# Fitting a helical minibinder to a ChrR-like cupin

How does a helix hold on to a surface that mixes exposed strands with loops, and greasy side chains with charges of both signs? Any polar group it covers gives up water and needs a new partner. That is the problem posed by this site on a ChrR-like cupin domain-containing protein from Actinomycetes.

Target sequence: MTDENSDVWVVQVDEVEAVEVAPGIRRRRLSTTEWASGWLYDFAPGAEWPEVDVHEGEERYYVVSGEFVDRGRRLGPGSYVVFAPGSRHQPRTDTGARMLGISILNR

Starting binder, 93 residues: GVEPVRQALEAFNRFMDRILAQIAAGALDLQQIEQAQQQAAQHAQRMKQEVERGLRAARTRAERRAIMELYQRFGIDMDKLLPPMRPYRKALQ

Computed backbone of the complex, before any changes:
Amino acid sequence: MTDENSDVWVVQVDEVEAVEVAPGIRRRRLSTTEWASGWLYDFAPGAEWPEVDVHEGEERYYVVSGEFVDRGRRLGPGSYVVFAPGSRHQPRTDTGARMLGISILNR
Amino acid sequence: GVEPVRQALEAFNRFMDRILAQIAAGALDLQQIEQAQQQAAQHAQRMKQEVERGLRAARTRAERRAIMELYQRFGIDMDKLLPPMRPYRKALQ
Repeated sequence: MTDENSDVWVVQVDEVEAVEVAPGIRRRRLSTTEWASGWLYDFAPGAEWPEVDVHEGEERYYVVSGEFVDRGRRLGPGSYVVFAPGSRHQPRTDTGARMLGISILNR
Repeated sequence: GVEPVRQALEAFNRFMDRILAQIAAGALDLQQIEQAQQQAAQHAQRMKQEVERGLRAARTRAERRAIMELYQRFGIDMDKLLPPMRPYRKALQ
């Protein structure tokens, strides 16, 4: 029991329930802590976040596969993107894409 | 403790089940959808408060883990409300 550490949270992303949060956009909530939340997003080909998204805190994402178009940039696999608090963006994909997102929460 | 967090999650789940059934039945107008969104935010605030309180009082790592697992379940369940309740989420000008 003590060997199963409560300071370390491990999630197998394939086992996390995905929820369609917008047309063509599914998300898996990977973690929620007092200081950060983690997400995996799958955008179907042609999907676009439905509105300009504004974040109270810092947001980051890493493009796992496919290509996102966001803030005038084409972002392929391996792109690591950081949005300062209050930033606005509206990601989309022509081909389908997956990103790992992190929202950093102010306490 | 863990039990107040579990109770907050259960209260949210009962609310969620009711709202989703009403939406599926076509039983809510725009004002009622907006009211439901406000109620969901109230549940989220209550859940956050109970998680913070529980974490302050927690005496073991296992207790902390249980609280955070309930909070993650809450987030997943809350996400299920986004599509049915989205129509004016960002009615930006």

Every structure and outcome here is a prediction, with no binding measurements behind it. Each candidate carries one or more binder mutations and is compared with the reference, the best design so far.

## R73H/K90H

Binder R73 forms a salt bridge with target E17, while binder K90 only grazes target E51. Can histidines take their places?

The candidate ranks lower than the starting design and has no reliable pose. Histidine is shorter and mostly uncharged, so the E17 bridge may be lost, though the two mutations cannot be judged separately.

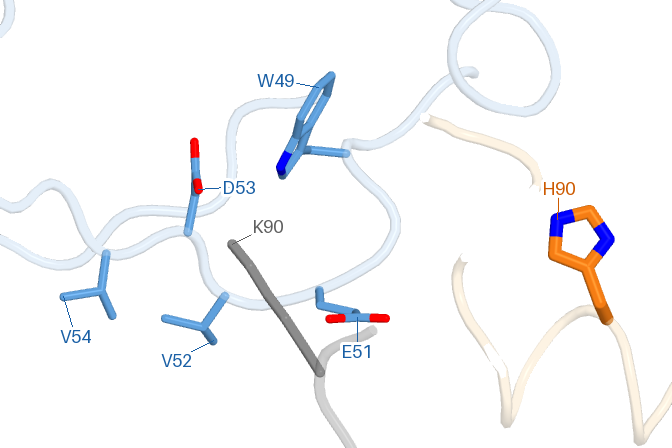
K90H overlaid on the earlier pose near target E51, with the old side chain gray, the new one orange and target residues blue. These views use one predicted model apiece and draw its polar contacts as dashes; the text goes by what most predictions agree on, which may be fewer bonds.

## M68K

What happens when binder M68, which rests against target W9 and T33, becomes lysine?

A weaker binder is expected, and its placement is uncertain. Lysine has similar reach, but probably brings a charge into a spot better suited to a nonpolar chain.

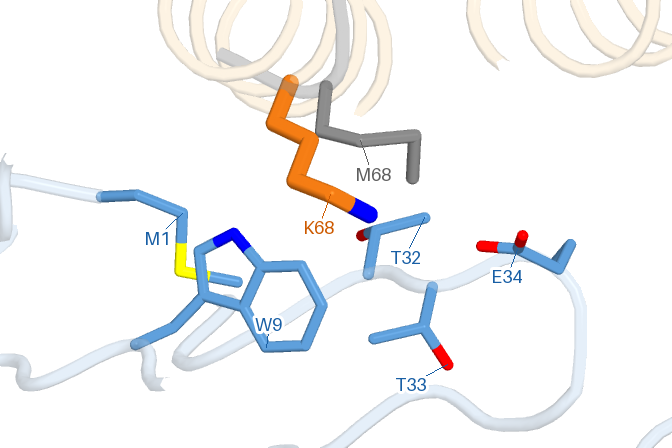
M68K with target W9, T32, T33 and E34.

## Y71K

Binder Y71 lies against target T32. How does lysine compare with this ring?

It ranks higher, and Y71K enters the reference. K71 hardly reaches T32, but binder Q72 gains hydrogen bonds to that threonine, including its backbone, and binder M68 now meets target E34. Removing the ring may let these neighbors settle closer.

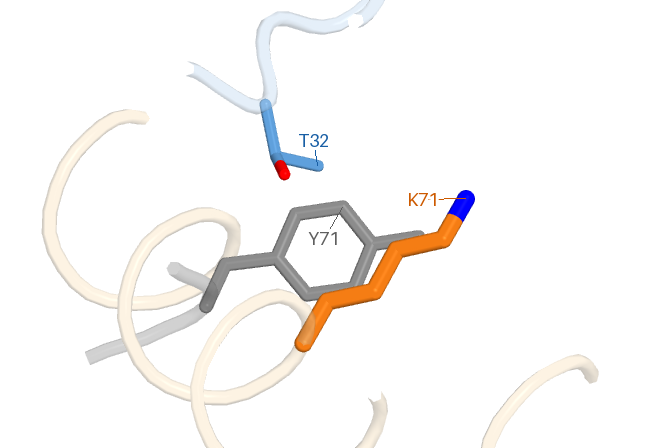
Y71K beside target T32.

## K71I

With binder K71 only brushing target T32, what does isoleucine do here?

The candidate ranks far lower, with no dependable pose. Lysine has now outranked both tyrosine and isoleucine, suggesting that this position prefers a flexible, polar chain that can turn toward water.

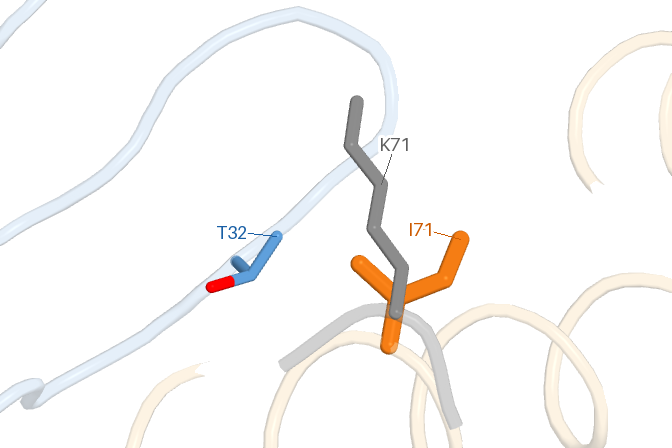
K71I overlaid on the earlier pose beside target T32.

## R65V/M68H

Binder R65 hydrogen-bonds to the backbone of target S6 and V8 and leans on W9; binder M68 covers target T32, T33 and E34. What follows from changing both?

This pair is expected to be a much weaker binder, and it cannot be placed with confidence. Valine has no side-chain donors and histidine lacks methionine's pliability, so either could be responsible.

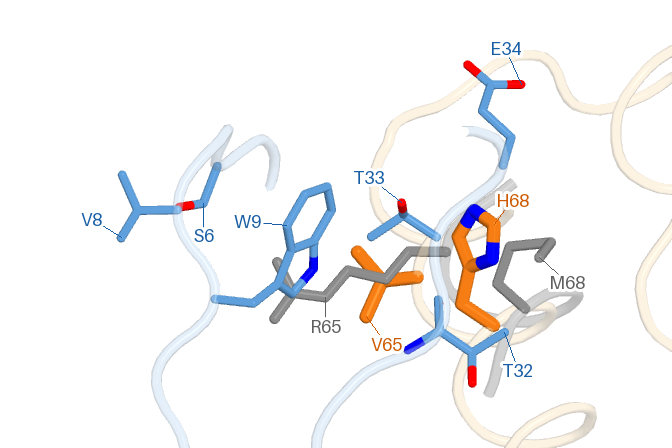
R65V/M68H with target S6, V8, W9 and T32 to E34.

## R64Q

Can glutamine stand in for binder R64, which forms a salt bridge with target E34?

The candidate ranks much lower, and no trustworthy pose emerges. Glutamine can donate hydrogen bonds but is shorter and neutral, which points to a need for arginine's charge or reach.

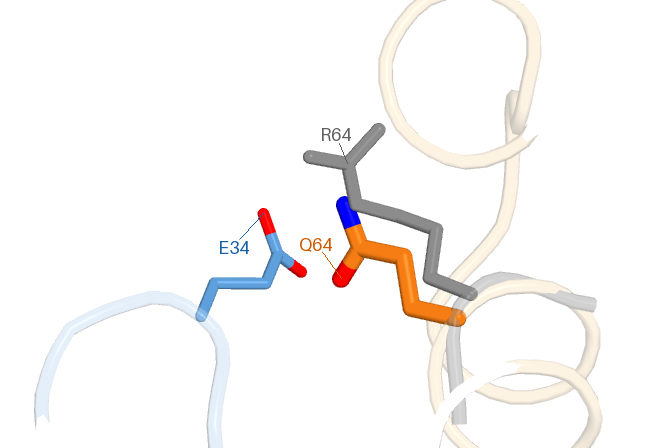
R64Q overlaid on the earlier pose near target E34.

## R64A/G75S

Binder R64 pairs with target E34, and the backbone of binder G75 hydrogen-bonds to target R29. How do alanine and serine fare?

Together they rank far below the reference, leaving the binding geometry unresolved. Alanine cannot make the salt bridge, which may be explanation enough. Serine might crowd R29, but its own effect is unknown.

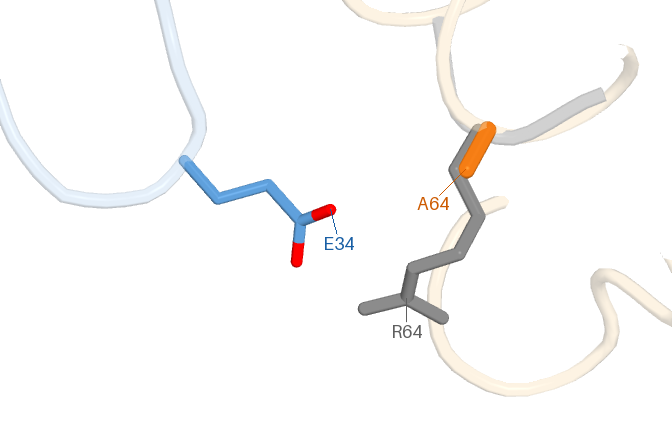
R64A overlaid on the earlier pose near target E34.

## R65V

Binder R65 bonds to the backbone of target S6 and V8 and touches W9. What does valine do on its own?

A much weaker binder is expected, again without a credible pose. This mutation alone is therefore enough for a large drop, probably because a short, nonpolar branch can neither reach the loop nor bond to it.

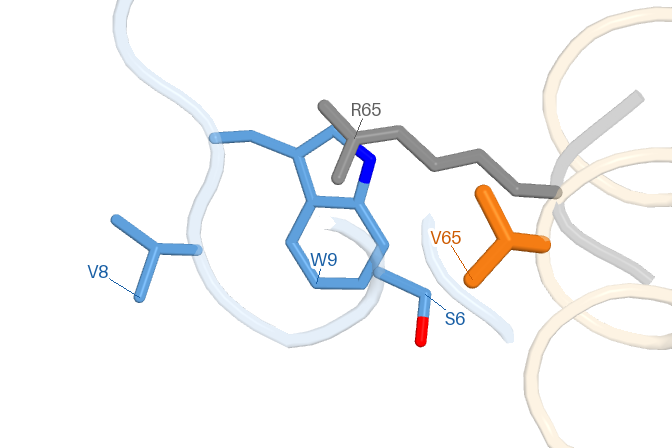
R65V with target S6, V8 and W9.

## I76T

Binder I76 sits against target R29. What if it becomes the smaller, polar threonine?

The candidate ranks higher, so the reference takes on I76T. T76 makes only glancing contact with target E17, V19 and R29. No new bond explains the gain, though a hydroxyl may suit these charged surroundings better than a hydrocarbon.

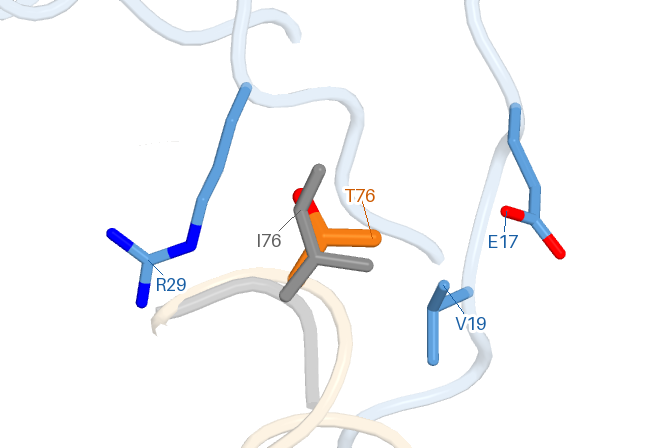
I76T among target E17, V19 and R29.

## A62G

Binder A62 touches target M1, and its backbone hydrogen-bonds to target D3. Does its methyl group matter?

Apparently so, since glycine ranks lower. The backbone bonds shift to target E4 and N5. Binder R61 gains a bond to N5 as R65 loses its own, and both stop packing against target S6. Glycine may loosen the helix and let the target's N-terminal loop rearrange.

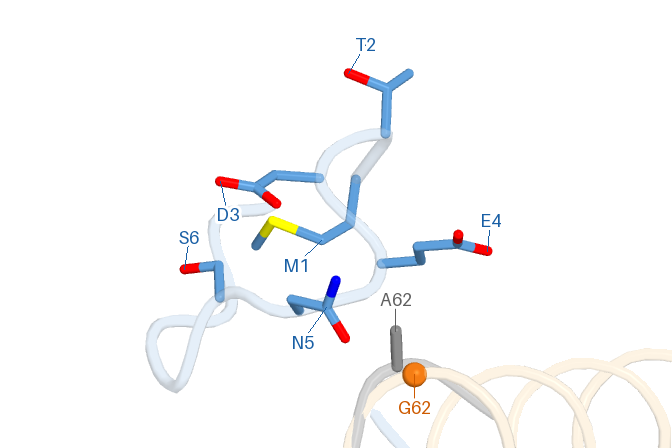
A62G beside target M1 through S6.

## P83F

In the reference, binder P83 contacts target V21. How does phenylalanine do in its place?

It is expected to be a stronger binder, and P83F is carried forward. The ring spreads over target E20, V21 and A22. Broader coverage of this strand is a likely reason, and removing a proline may also steady the helix.

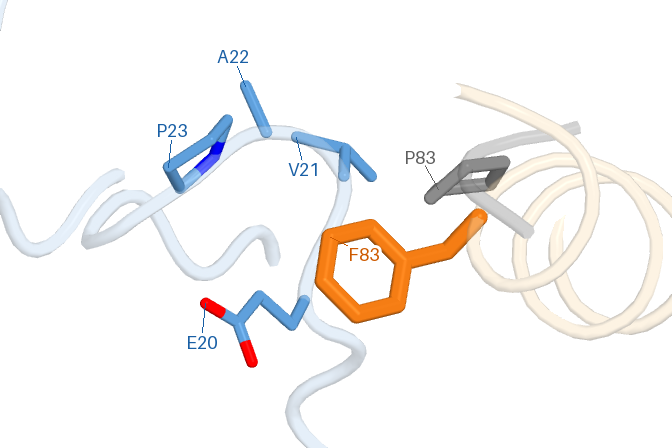
P83F with target E20 through P23.

## F83M

Can methionine replace binder F83 along target E20, V21 and A22?

The two rank about the same, and the reference keeps phenylalanine. M83 covers that stretch and also reaches target P23, so an aromatic ring seems unnecessary.

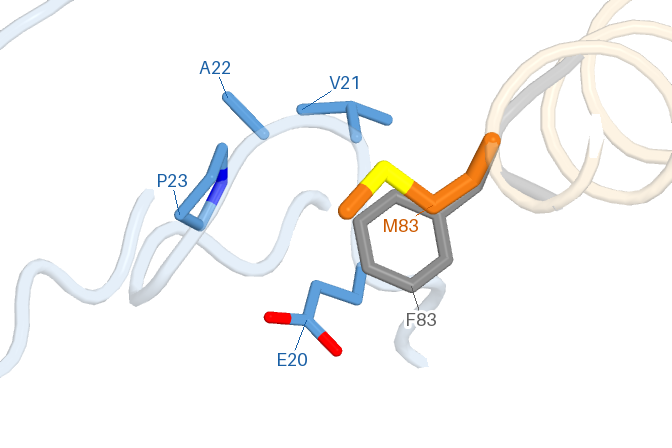
F83M with target E20 through P23.

## M68I

Binder M68 nestles against target T32, T33 and E34. Is isoleucine, also hydrophobic, an equivalent?

No, it ranks far lower. I68 touches the same residues, so the contacts do not explain the drop. With lysine also unfavorable, the position may need a chain that is both nonpolar and unbranched.

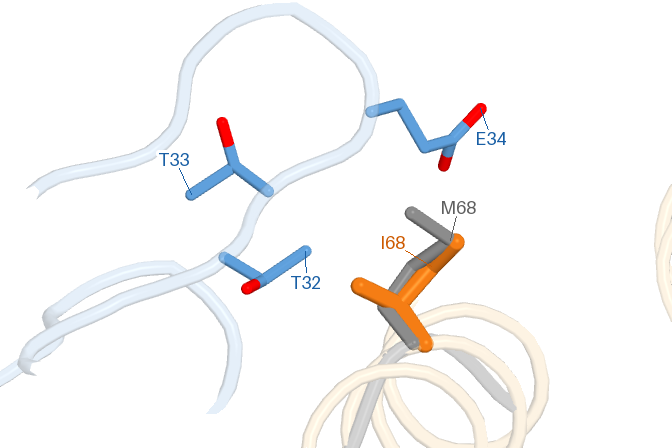
M68I against target T32, T33 and E34.

## R53A/P87K

Neither binder R53, in the second helix, nor binder P87, in the third, touches the target steadily. What does changing them do?

The candidate ranks higher, and both mutations join the reference. The new residues also lack steady contact, but binder Q72 gains a hydrogen bond to the backbone of target L30, and binder R86 to that of target V21. An indirect effect on helix shape is plausible, though neither mutation can be credited alone.

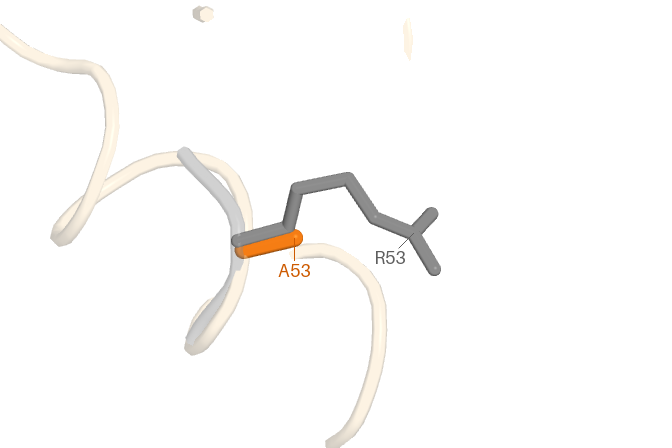
R53A, with no target residue close enough to draw.

## R65M

Binder R65 now lies against target M1, S6 and W9 and bonds to the backbone of N5, S6 and V8. Is methionine's long chain enough?

The result is expected to be a weaker binder. M65 retains only W9. Binder K71 moves onto target T32, while binder Q72 loses its contact with target R29 and its bond to L30. As with valine, the absence of side-chain donors is the likely cost.

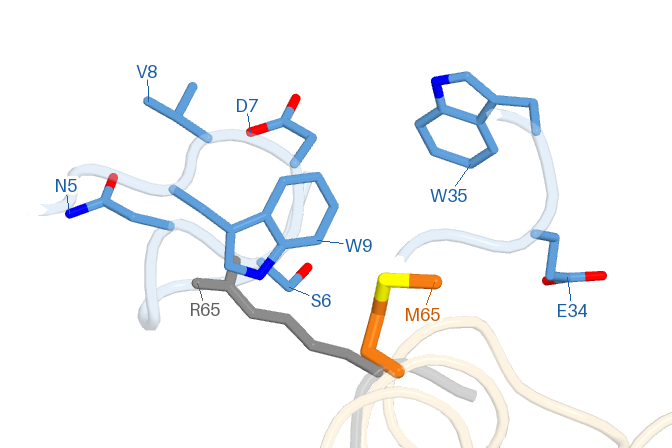
R65M near target N5 through W9.

## D79N/F83L

Binder D79 forms salt bridges with target R27 and R29 and touches V19 and V21; binder F83 spans target E20 through P23. What about asparagine and leucine?

This candidate ranks far lower and yields no convincing pose. Neutralizing an aspartate paired with arginines is the natural suspect, but a contribution from leucine cannot be excluded.

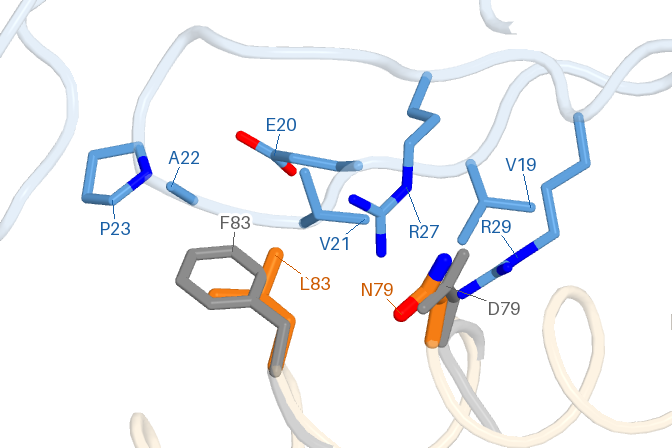
D79N/F83L overlaid on the earlier pose near target V19 through P23, R27 and R29.

## R64H

Binder R64 both packs and pairs charges with target E34. How does histidine manage?

It ranks below the reference. H64 scarcely meets E34, the salt bridge is gone, and binder Q72 slips off target R29. Like glutamine, histidine probably offers too little reach and charge.

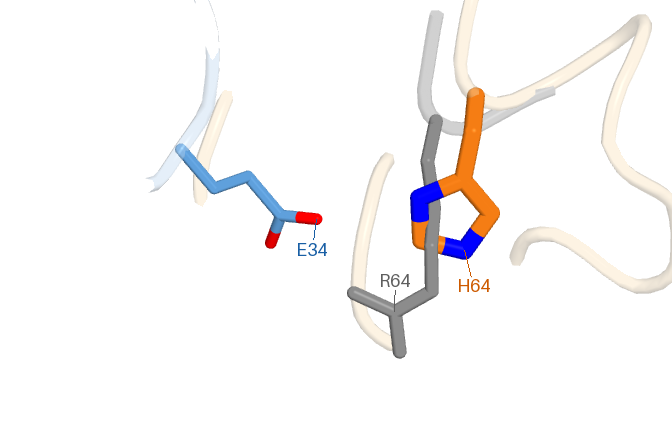
R64H near target E34.

## F83Y

What does adding a hydroxyl do to binder F83, which covers target E20 through P23?

The ranking is essentially unchanged, so phenylalanine stays. Y83 covers the same residues, although binder Q72 loses its packing with target R29 and a hydrogen bond to T32. The position appears to accept several large side chains.

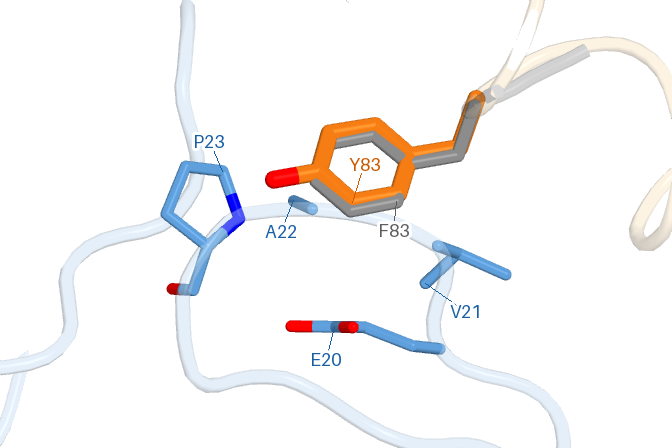
F83Y with target E20 through P23.

## R65K

Can lysine do the work of binder R65, which bonds to the backbone of target N5, S6 and V8 and touches M1, S6 and W9?

It ranks about level, and arginine is retained. K65 keeps the N5 and V8 bonds and the S6 and W9 packing, while binder Q72 gives up its target R29 packing and a T32 bond. A long, positively charged donor seems to be what valine and methionine fail to supply.

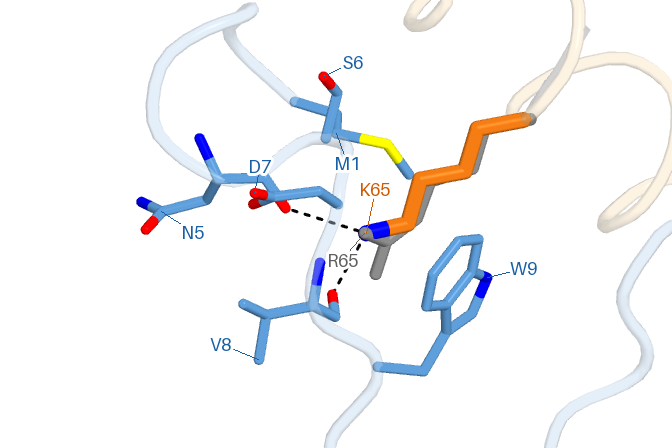
R65K with target M1 and N5 through W9.

## The final design

The best design carries R53A/Y71K/I76T/P83F/P87K. It ranks far higher than the start, and its interface is predicted with confidence.

Final sequence: GVEPVRQALEAFNRFMDRILAQIAAGALDLQQIEQAQQQAAQHAQRMKQEVEAGLRAARTRAERRAIMELKQRFGTDMDKLLFPMRKYRKALQ

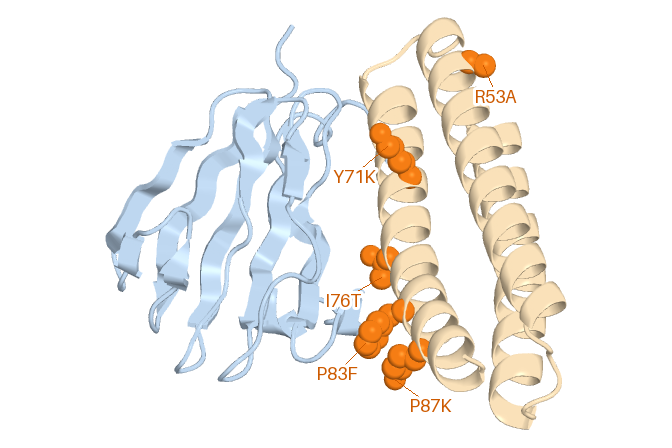
The final complex, with the target pale blue, the binder pale orange and side chains that differ from the start as orange spheres.

## What does this target want from a binder?

The predictions favor an interface carried mainly by the binder's third helix. At the target's N-terminal loop, they prefer alanine to glycine at binder position 62, and arginine or lysine at 65 to bond with the backbone. Around target T33 and E34, they favor binder R64 for its salt bridge and M68 for its pliable, nonpolar chain.

In the middle, binder Q72 bonds to the backbone of target R29, L30 and T32, and binder G75 to target R29. Binder D79 pairs with target R27 and R29, and binder K80 with target E17. None of these binder residues was mutated alone, so the case for them rests mainly on modelled contacts. Nearby, lysine at binder position 71 and threonine at 76 are preferred to the hydrophobic residues tried.

Over target E20 through P23, the predictions favor a large side chain at binder position 83, with phenylalanine, methionine and tyrosine about equal. Binder R86 adds a bond to the backbone of target V21.

They argue against shorter, neutral residues at binder position 64, nonpolar ones at 65, lysine or isoleucine at 68, tyrosine or isoleucine at 71, and proline at 83.